# Recognizing a DUF3253 domain with a nanobody

A surface that mixes charged side chains, small hydrophobic ones and exposed backbone poses a matching problem: a binder must cover the nonpolar parts while finding partners for the polar groups it buries. Here that surface, formed by helices, a loop and the N-terminus, belongs to a DUF3253 domain-containing protein from Alphaproteobacteria.

Target sequence: MNVRRVILDLLARRPAGGTLCPSEVARVLADQSGAPSEWRAQMTPVHQAIDQMAADGEVGLSWKGRDLAVRSGPYRIRSPR

Starting nanobody: QVQLQESGGGLVQPGGSLRLSCAASGFTISDYAMSWVRQAPGEGREWVSSIGRNGGFTYYADSVKGRFTIARDNVKNTLYLLMDSLKSDDTAVYYCARNARGSLTTYDSWGQGTQVTVSS

Structure prediction before any mutation:
């Protein structure tokens, strides 16, 4: 099981065109594994998984409705176009 | 002492079904994420499915999605894997594993495994 699987599952549960913020993924990881108050510790694994998935074309990144080529600041996660 | 004991493996024809069980002791199964991991002969371990704690989400590897169902019985403290439409590629030793607290990606306890063999 990896962080990628959780991201893909959460995206699939969204309405068409829906996006995720990275903290939503971190909170799911922490809650589902029995440590909901420690969700911030999951932020680095989430960012690392997103960087790899974006490089592989499995997700897109956006901020305020505009696509991002690379992650360098705040972002949302979306399905690939 | 944490213990996990798998059962329900066996020999089955392609297209057949099996139900694997994993009896847990020494902890409350609903407090943890739980997983099934398999290992085919000569291969590394392959994650199959996970269920989150206490009514949490279920997750499946792409190779088994739509054919396998993970379930948990909190009264019996038992994890299940319902396997339908079995293929020869599903032949492996199947392990029950408890996910480490705070992680859906690491495991802190393992069962001894149960053999599933799918052959014509």
């Amino acid at each position: 099981m990896n962080v990628r699987r959780v991201i893909l599952d959460l995206l699939a549960r969204r309405p068409a065109g829906g996006t995720l913020c990275p903290s939503e993924v971190a909170r799911v990881l922490a809650d589902q594994s029995g440590a909901p108050s420690e969700w911030r510790a999951q932020m680095t694994p989430v960012h690392q998984a997103i960087d790899q998935m974006a490089a592989d074309g499995e997700v897109g990144l956006s901020w305020k409705g505009r696509d991002l080529a690379v992650r360098s600041g705040p972002y949302r996660i979306r399905s690939p176009r | 002492q944490v213990q996990l004991q798998e059962s329900g493996g066996g020999l089955v024809q392609p297209g057949g079904s099996l139900r694997l069980s994993c009896a847990a002791s020494g902890f409350t199964i609903s407090d943890y994420a739980m997983s099934w991991v398999r290992q085919a002969p000569g291969e590394g371990r392959e994650w199959v499915s996970s269920i989150g704690r206490n009514g949490g989400f279920t997750y499946y590897a792409d190779s088994v999605k739509g054919r396998f169902t993970i379930a948990r019985d909190n009264v019996k403290n038992t994890l299940y894997l319902l396997m339908d439409s079995l293929k020869s590629d599903d032949t492996a030793v199947y392990y029950c594993a408890r996910n480490a607290r705070g992680s859906l990606t690491t495991y802190d306890s393992w069962g001894q495994g149960t053999q599933v063999t799918v052959s014509s």

All structures and binding effects are computational predictions, not experimental measurements. Numbering is sequential along each chain rather than by an antibody scheme. Every swap is made in the nanobody, and each candidate is built on and compared with the running best.

## 1. R53K and S103G

In CDR2, R53 forms a salt bridge with target D31, hydrogen-bonds to the D31 and Q32 backbones, and rests against Q32 and G34. In CDR3, the S103 backbone bonds to target S33.

The pair is predicted to weaken binding greatly, and no reliable complex emerges. Lysine's shorter reach or glycine's flexibility could contribute.

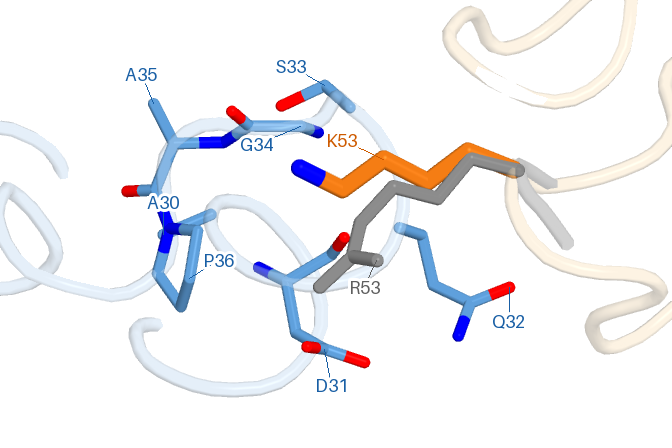
R53K, with the old side chain gray, the new one orange, and target residues including D31, Q32 and G34 blue. Each close-up shows one of several predicted models, with close polar atoms joined by dashes; some don't hold up in repeat predictions, and the text doesn't count them.

## 2. R53T and R101D

Threonine replaces the arginine facing target D31, and aspartate replaces CDR3's R101, which hydrogen-bonds to the target G34 backbone.

The predicted effect is strongly negative, with no dependable binding mode. Aspartate cannot donate arginine's hydrogen bond, although either swap may be responsible.

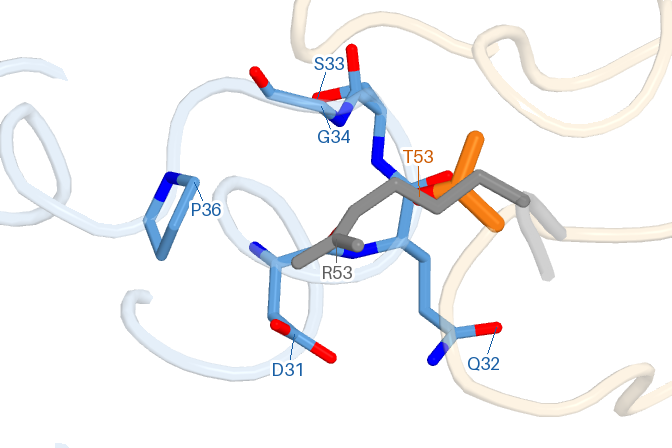
R53T beside target D31, Q32 and G34.

## 3. Y107D

Y107, in CDR3, hydrogen-bonds to the backbone of target M1.

This swap alone is expected to hurt badly. The nanobody's placement becomes uncertain, perhaps because a short carboxylate supplies neither tyrosine's reach nor its ring.

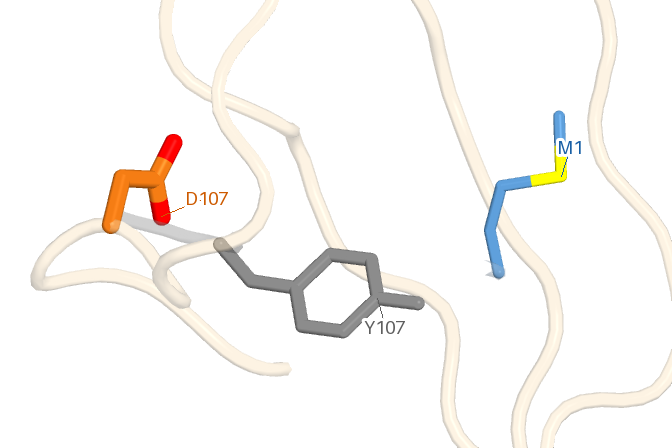
Y107D near target M1.

## 4. Y59R and G102A

CDR2's Y59 lies against target M1, R5, V6 and D9. CDR3's G102 uses its backbone to bond with target S33 and Q42.

Together the swaps are predicted to impair binding severely, leaving the contacts undefined. Arginine may be repelled by target R5, or alanine may crowd a close backbone approach.

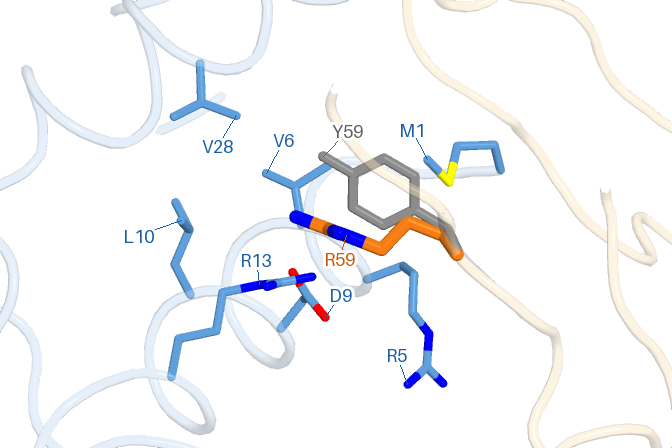
Y59R facing target M1, R5, V6 and D9.

## 5. A33N

The nanobody's A33, in CDR1, only grazes target Q32 and S33.

Asparagine is predicted to be highly deleterious. No credible arrangement is found, which suggests there is little room for a larger polar group.

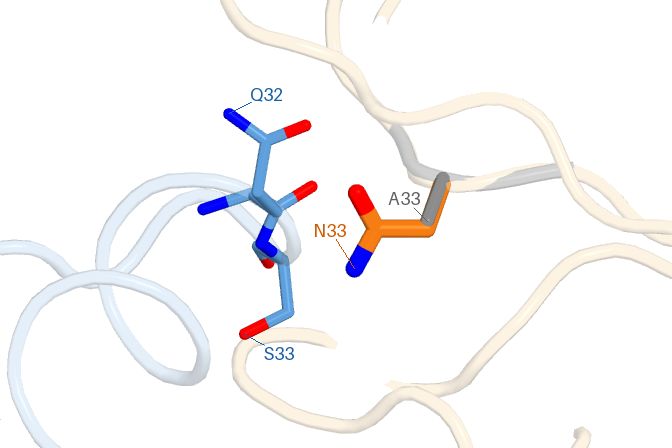
A33N next to target Q32 and S33.

## 6. T58R and S103K

Both swaps add positive charge: one at CDR2's T58, which brushes target D9, the other at S103, whose backbone bonds to target S33.

A large loss of binding is predicted, without a trustworthy structure. Added bulk or repulsion from the target's arginines might explain it. The starting design remains the running best.

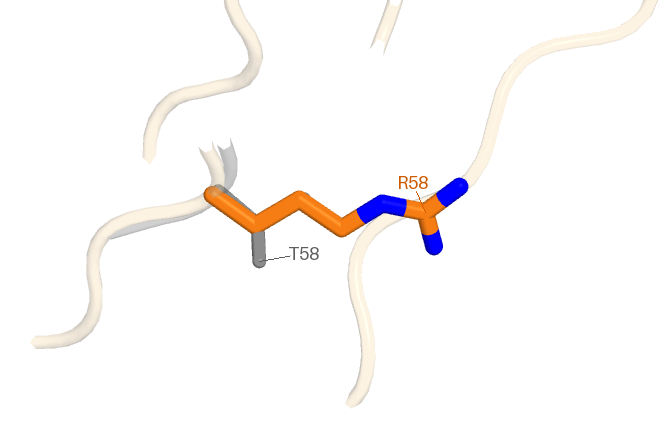
T58R, with no target residue close enough to draw.

## 7. F57Y

CDR2's F57 sits against target R13, V28 and Q32, and its backbone bonds to Q32.

Adding a hydroxyl is predicted to improve binding, and this becomes the running best. Y57 keeps those contacts and also reaches target L10, while G102 loses one of its bonds to target S33. Fuller coverage of the helical surface may account for the gain.

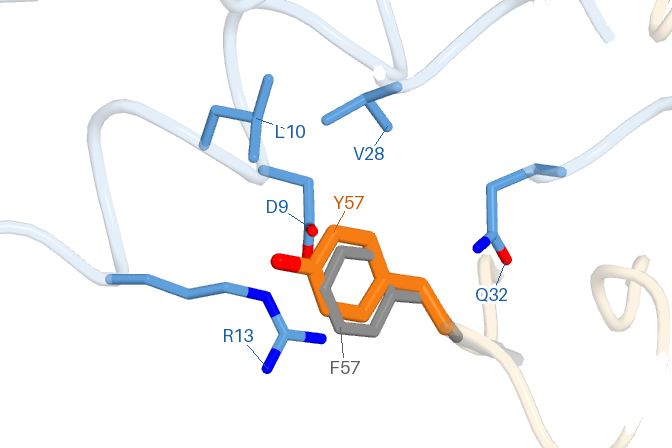
F57Y among target L10, R13, V28 and Q32.

## 8. Y57W and Y59W

Two rings grow: Y57, touching target L10, R13, V28 and Q32, and Y59, now touching target M1, V6 and D9.

The combination is predicted to be neutral, so both tyrosines stay. W57 keeps the packing but loses the backbone bond to target Q32. W59 adds contacts with target R5 and Q32 and a hydrogen bond to D9. Gains and losses may cancel.

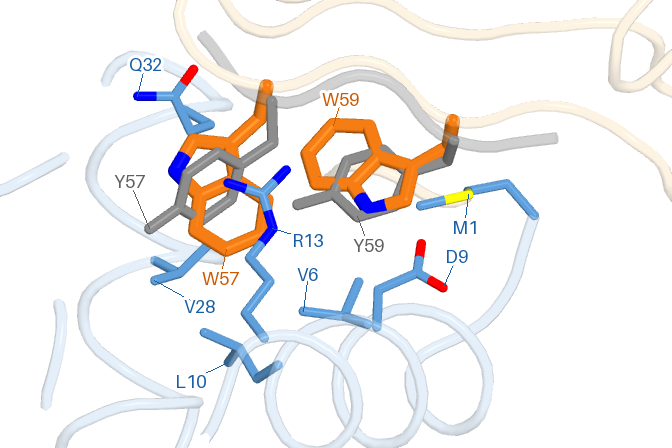
Y57W and Y59W against target M1, V6, D9, R13 and Q32.

## 9. S103Y

S103 meets target S33 through a backbone hydrogen bond.

Tyrosine is expected to hurt. That bond survives, and G102 even regains its second bond to target S33, so the contacts do not explain the decline.

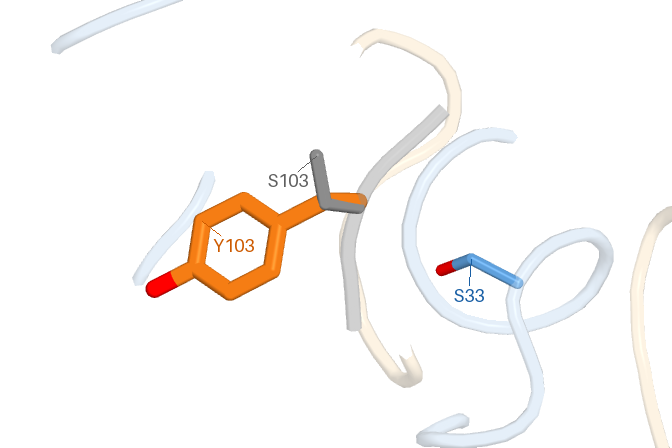
S103Y beside target S33.

## 10. R53T and G102F

Threonine removes the charge paired with target D31, while phenylalanine adds a ring where G102 bonds to target S33 and Q42.

These swaps are predicted to weaken binding sharply, and no convincing complex forms. Crowding at position 102 is plausible, as with alanine, but neither swap is tested alone.

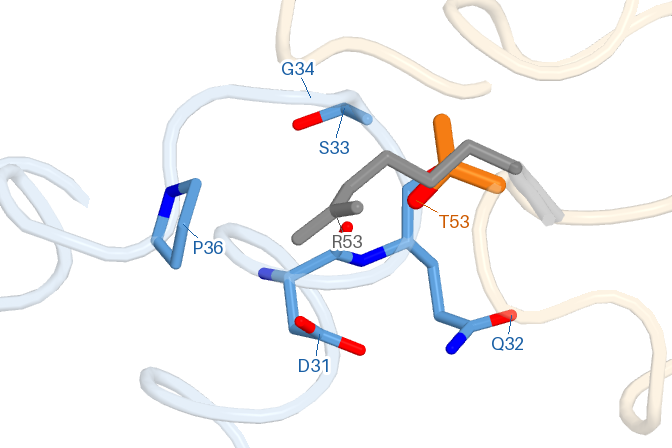
R53T near target D31, Q32 and G34.

## 11. R53I

A branched hydrocarbon replaces the arginine that pairs with target D31 and leans on Q32 and G34.

Predicted binding is essentially unchanged, and R53 stays. I53 loses both links to target D31 but retains the packing and the backbone bond to Q32; Y57 slips off target L10. The salt bridge therefore appears dispensable.

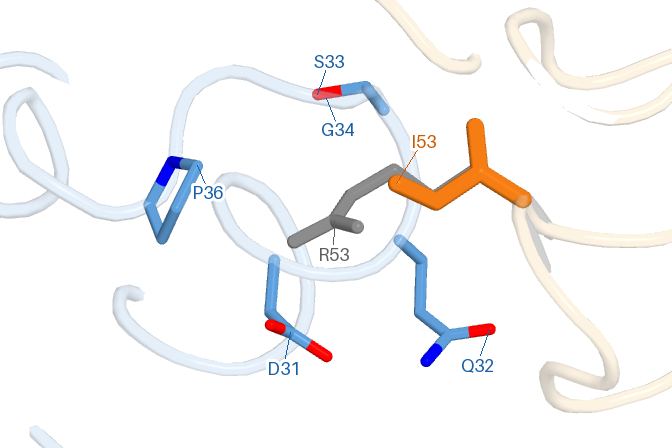
R53I alongside target D31, Q32 and G34.

## 12. T105N

T105, in CDR3, rests against target N2.

The predicted effect is negative. Asparagine makes no persistent target contact, suggesting that threonine's branched shape and methyl group fit the N-terminus better.

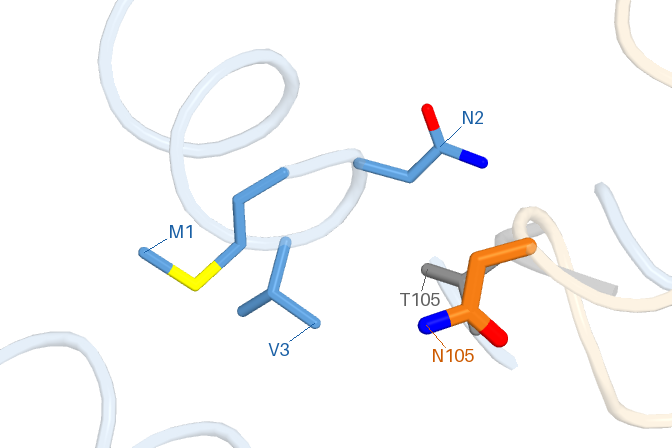
T105N by target M1, N2 and V3.

## 13. T58V and R101G

T58 skims target D9 and R13, while R101 both touches and hydrogen-bonds to target G34.

The pair is expected to hurt greatly, and the binding geometry is unresolved. Losing the arginine may release the target loop and loosen CDR3, though valine could also contribute.

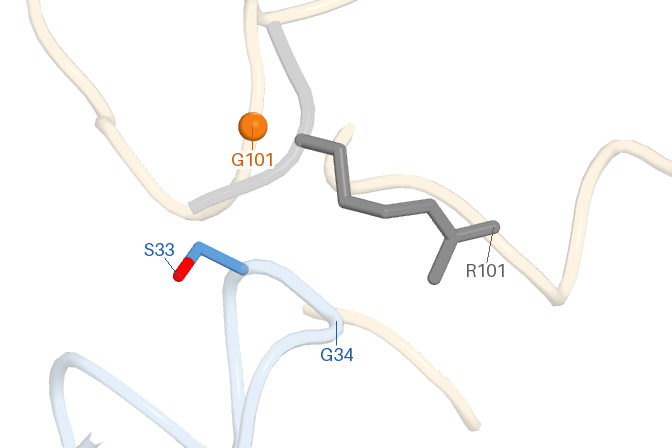
R101G beside target S33 and G34.

## 14. T58D

A negative charge replaces the threonine at the fringe of target D9 and R13.

The swap is predicted to be neutral and is not kept. D58 only brushes target R13. Elsewhere, A33 and G102 gain contacts with target S33, while Y57 loses target L10 and V28, possibly an even trade.

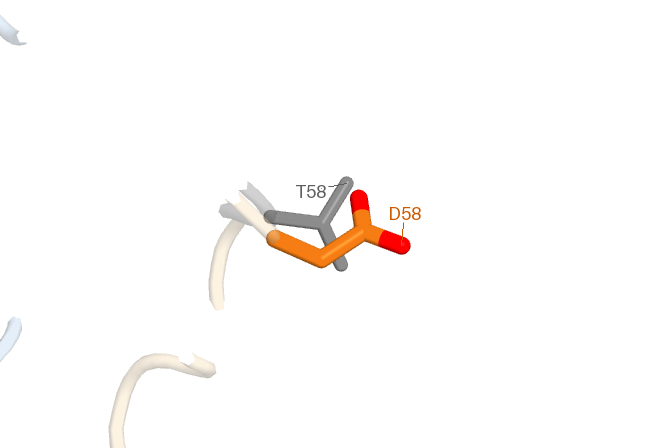
T58D, with no target residue within drawing range.

## 15. Y57A and Y59E

Both rings are removed from the helical surface, where Y57 covers target L10, R13, V28 and Q32, and Y59 covers M1, V6 and D9.

This is predicted to be severely deleterious, with no well-defined complex. Lost packing is a likely cause, and glutamate may also repel target D9.

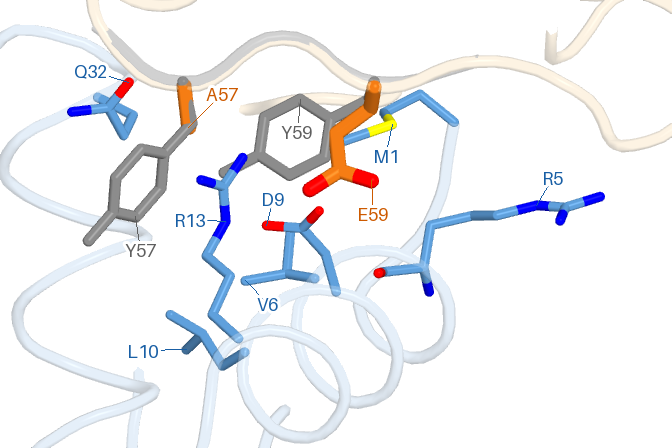
Y57A and Y59E opposite target M1, V6, D9, R13 and Q32.

## 16. I29F and N54S

Neither CDR1's I29 nor CDR2's N54 makes a lasting target contact.

The pair is predicted to strengthen binding greatly and becomes the running best. S54 hydrogen-bonds to target Q32 through both backbone and side chain, F29 makes no steady contact, and Y57 loses target L10. The new bonds offer the simplest explanation, but F29 could help by shaping CDR1.

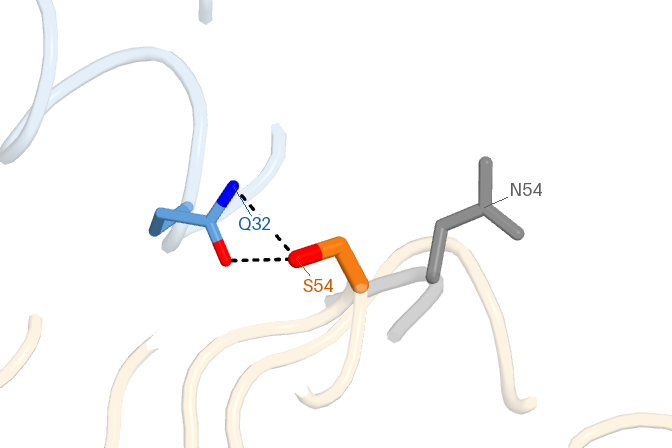
N54S next to target Q32.

## 17. A33T and S54L

A33 lightly touches target Q32 and S33, and S54 makes two hydrogen bonds to Q32.

Enlarging both is predicted to impair binding, so neither swap is kept. The nanobody docks differently: T33 has no stable contact, while L54 lies against target G34 and P36 and bonds to D31 through its backbone. Loss of the serine hydroxyl or crowding at position 33 could drive the shift.

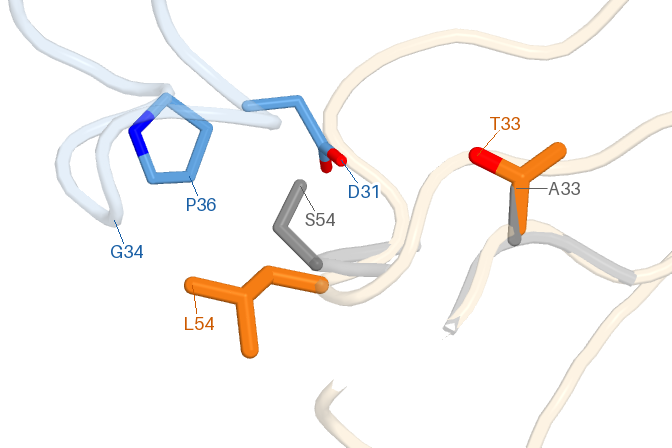
S54L and A33T with target D31, G34 and P36.

## What the target asks of a binder

The best design is candidate 16, carrying I29F, N54S and F57Y. It is predicted to bind far better than the start, with a confidently modelled interface.

Final sequence: QVQLQESGGGLVQPGGSLRLSCAASGFTFSDYAMSWVRQAPGEGREWVSSIGRSGGYTYYADSVKGRFTIARDNVKNTLYLLMDSLKSDDTAVYYCARNARGSLTTYDSWGQGTQVTVSS

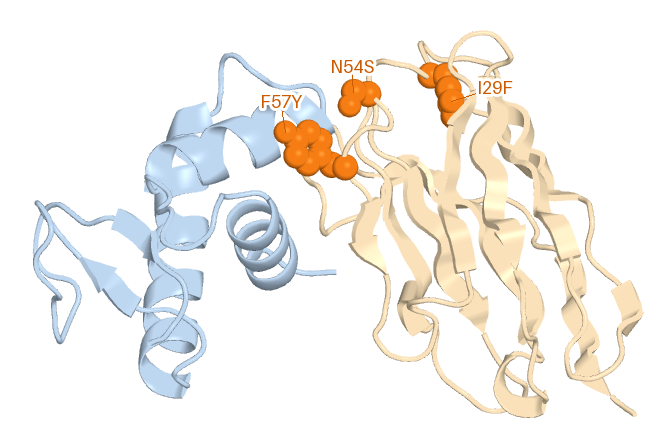
The final complex, target pale blue and nanobody pale orange, with I29F, N54S and F57Y as orange spheres.

The predictions favor aromatic side chains at nanobody positions 57 and 59 over the target helices. Tyrosine outperforms phenylalanine at 57, and paired tryptophans are tolerated. They also favor a small hydrogen-bonding serine at 54 beside target Q32, introduced together with F29. Position 53 accepts arginine or isoleucine, both preserving packing and a backbone bond.

Along target S33 and G34, the preferred CDR3 keeps R101, G102 and S103, the last two bonding through their backbones. Branched T105 suits the target's N-terminus. W47 and L104 cover target M1, and D62 pairs with target R5, though none of these three is varied.

The predictions disfavor asparagine at nanobody positions 33 or 105, tyrosine at 103 and aspartate at 107. Paired swaps add less certain warnings against removing the CDR2 rings, replacing R101 or enlarging G102.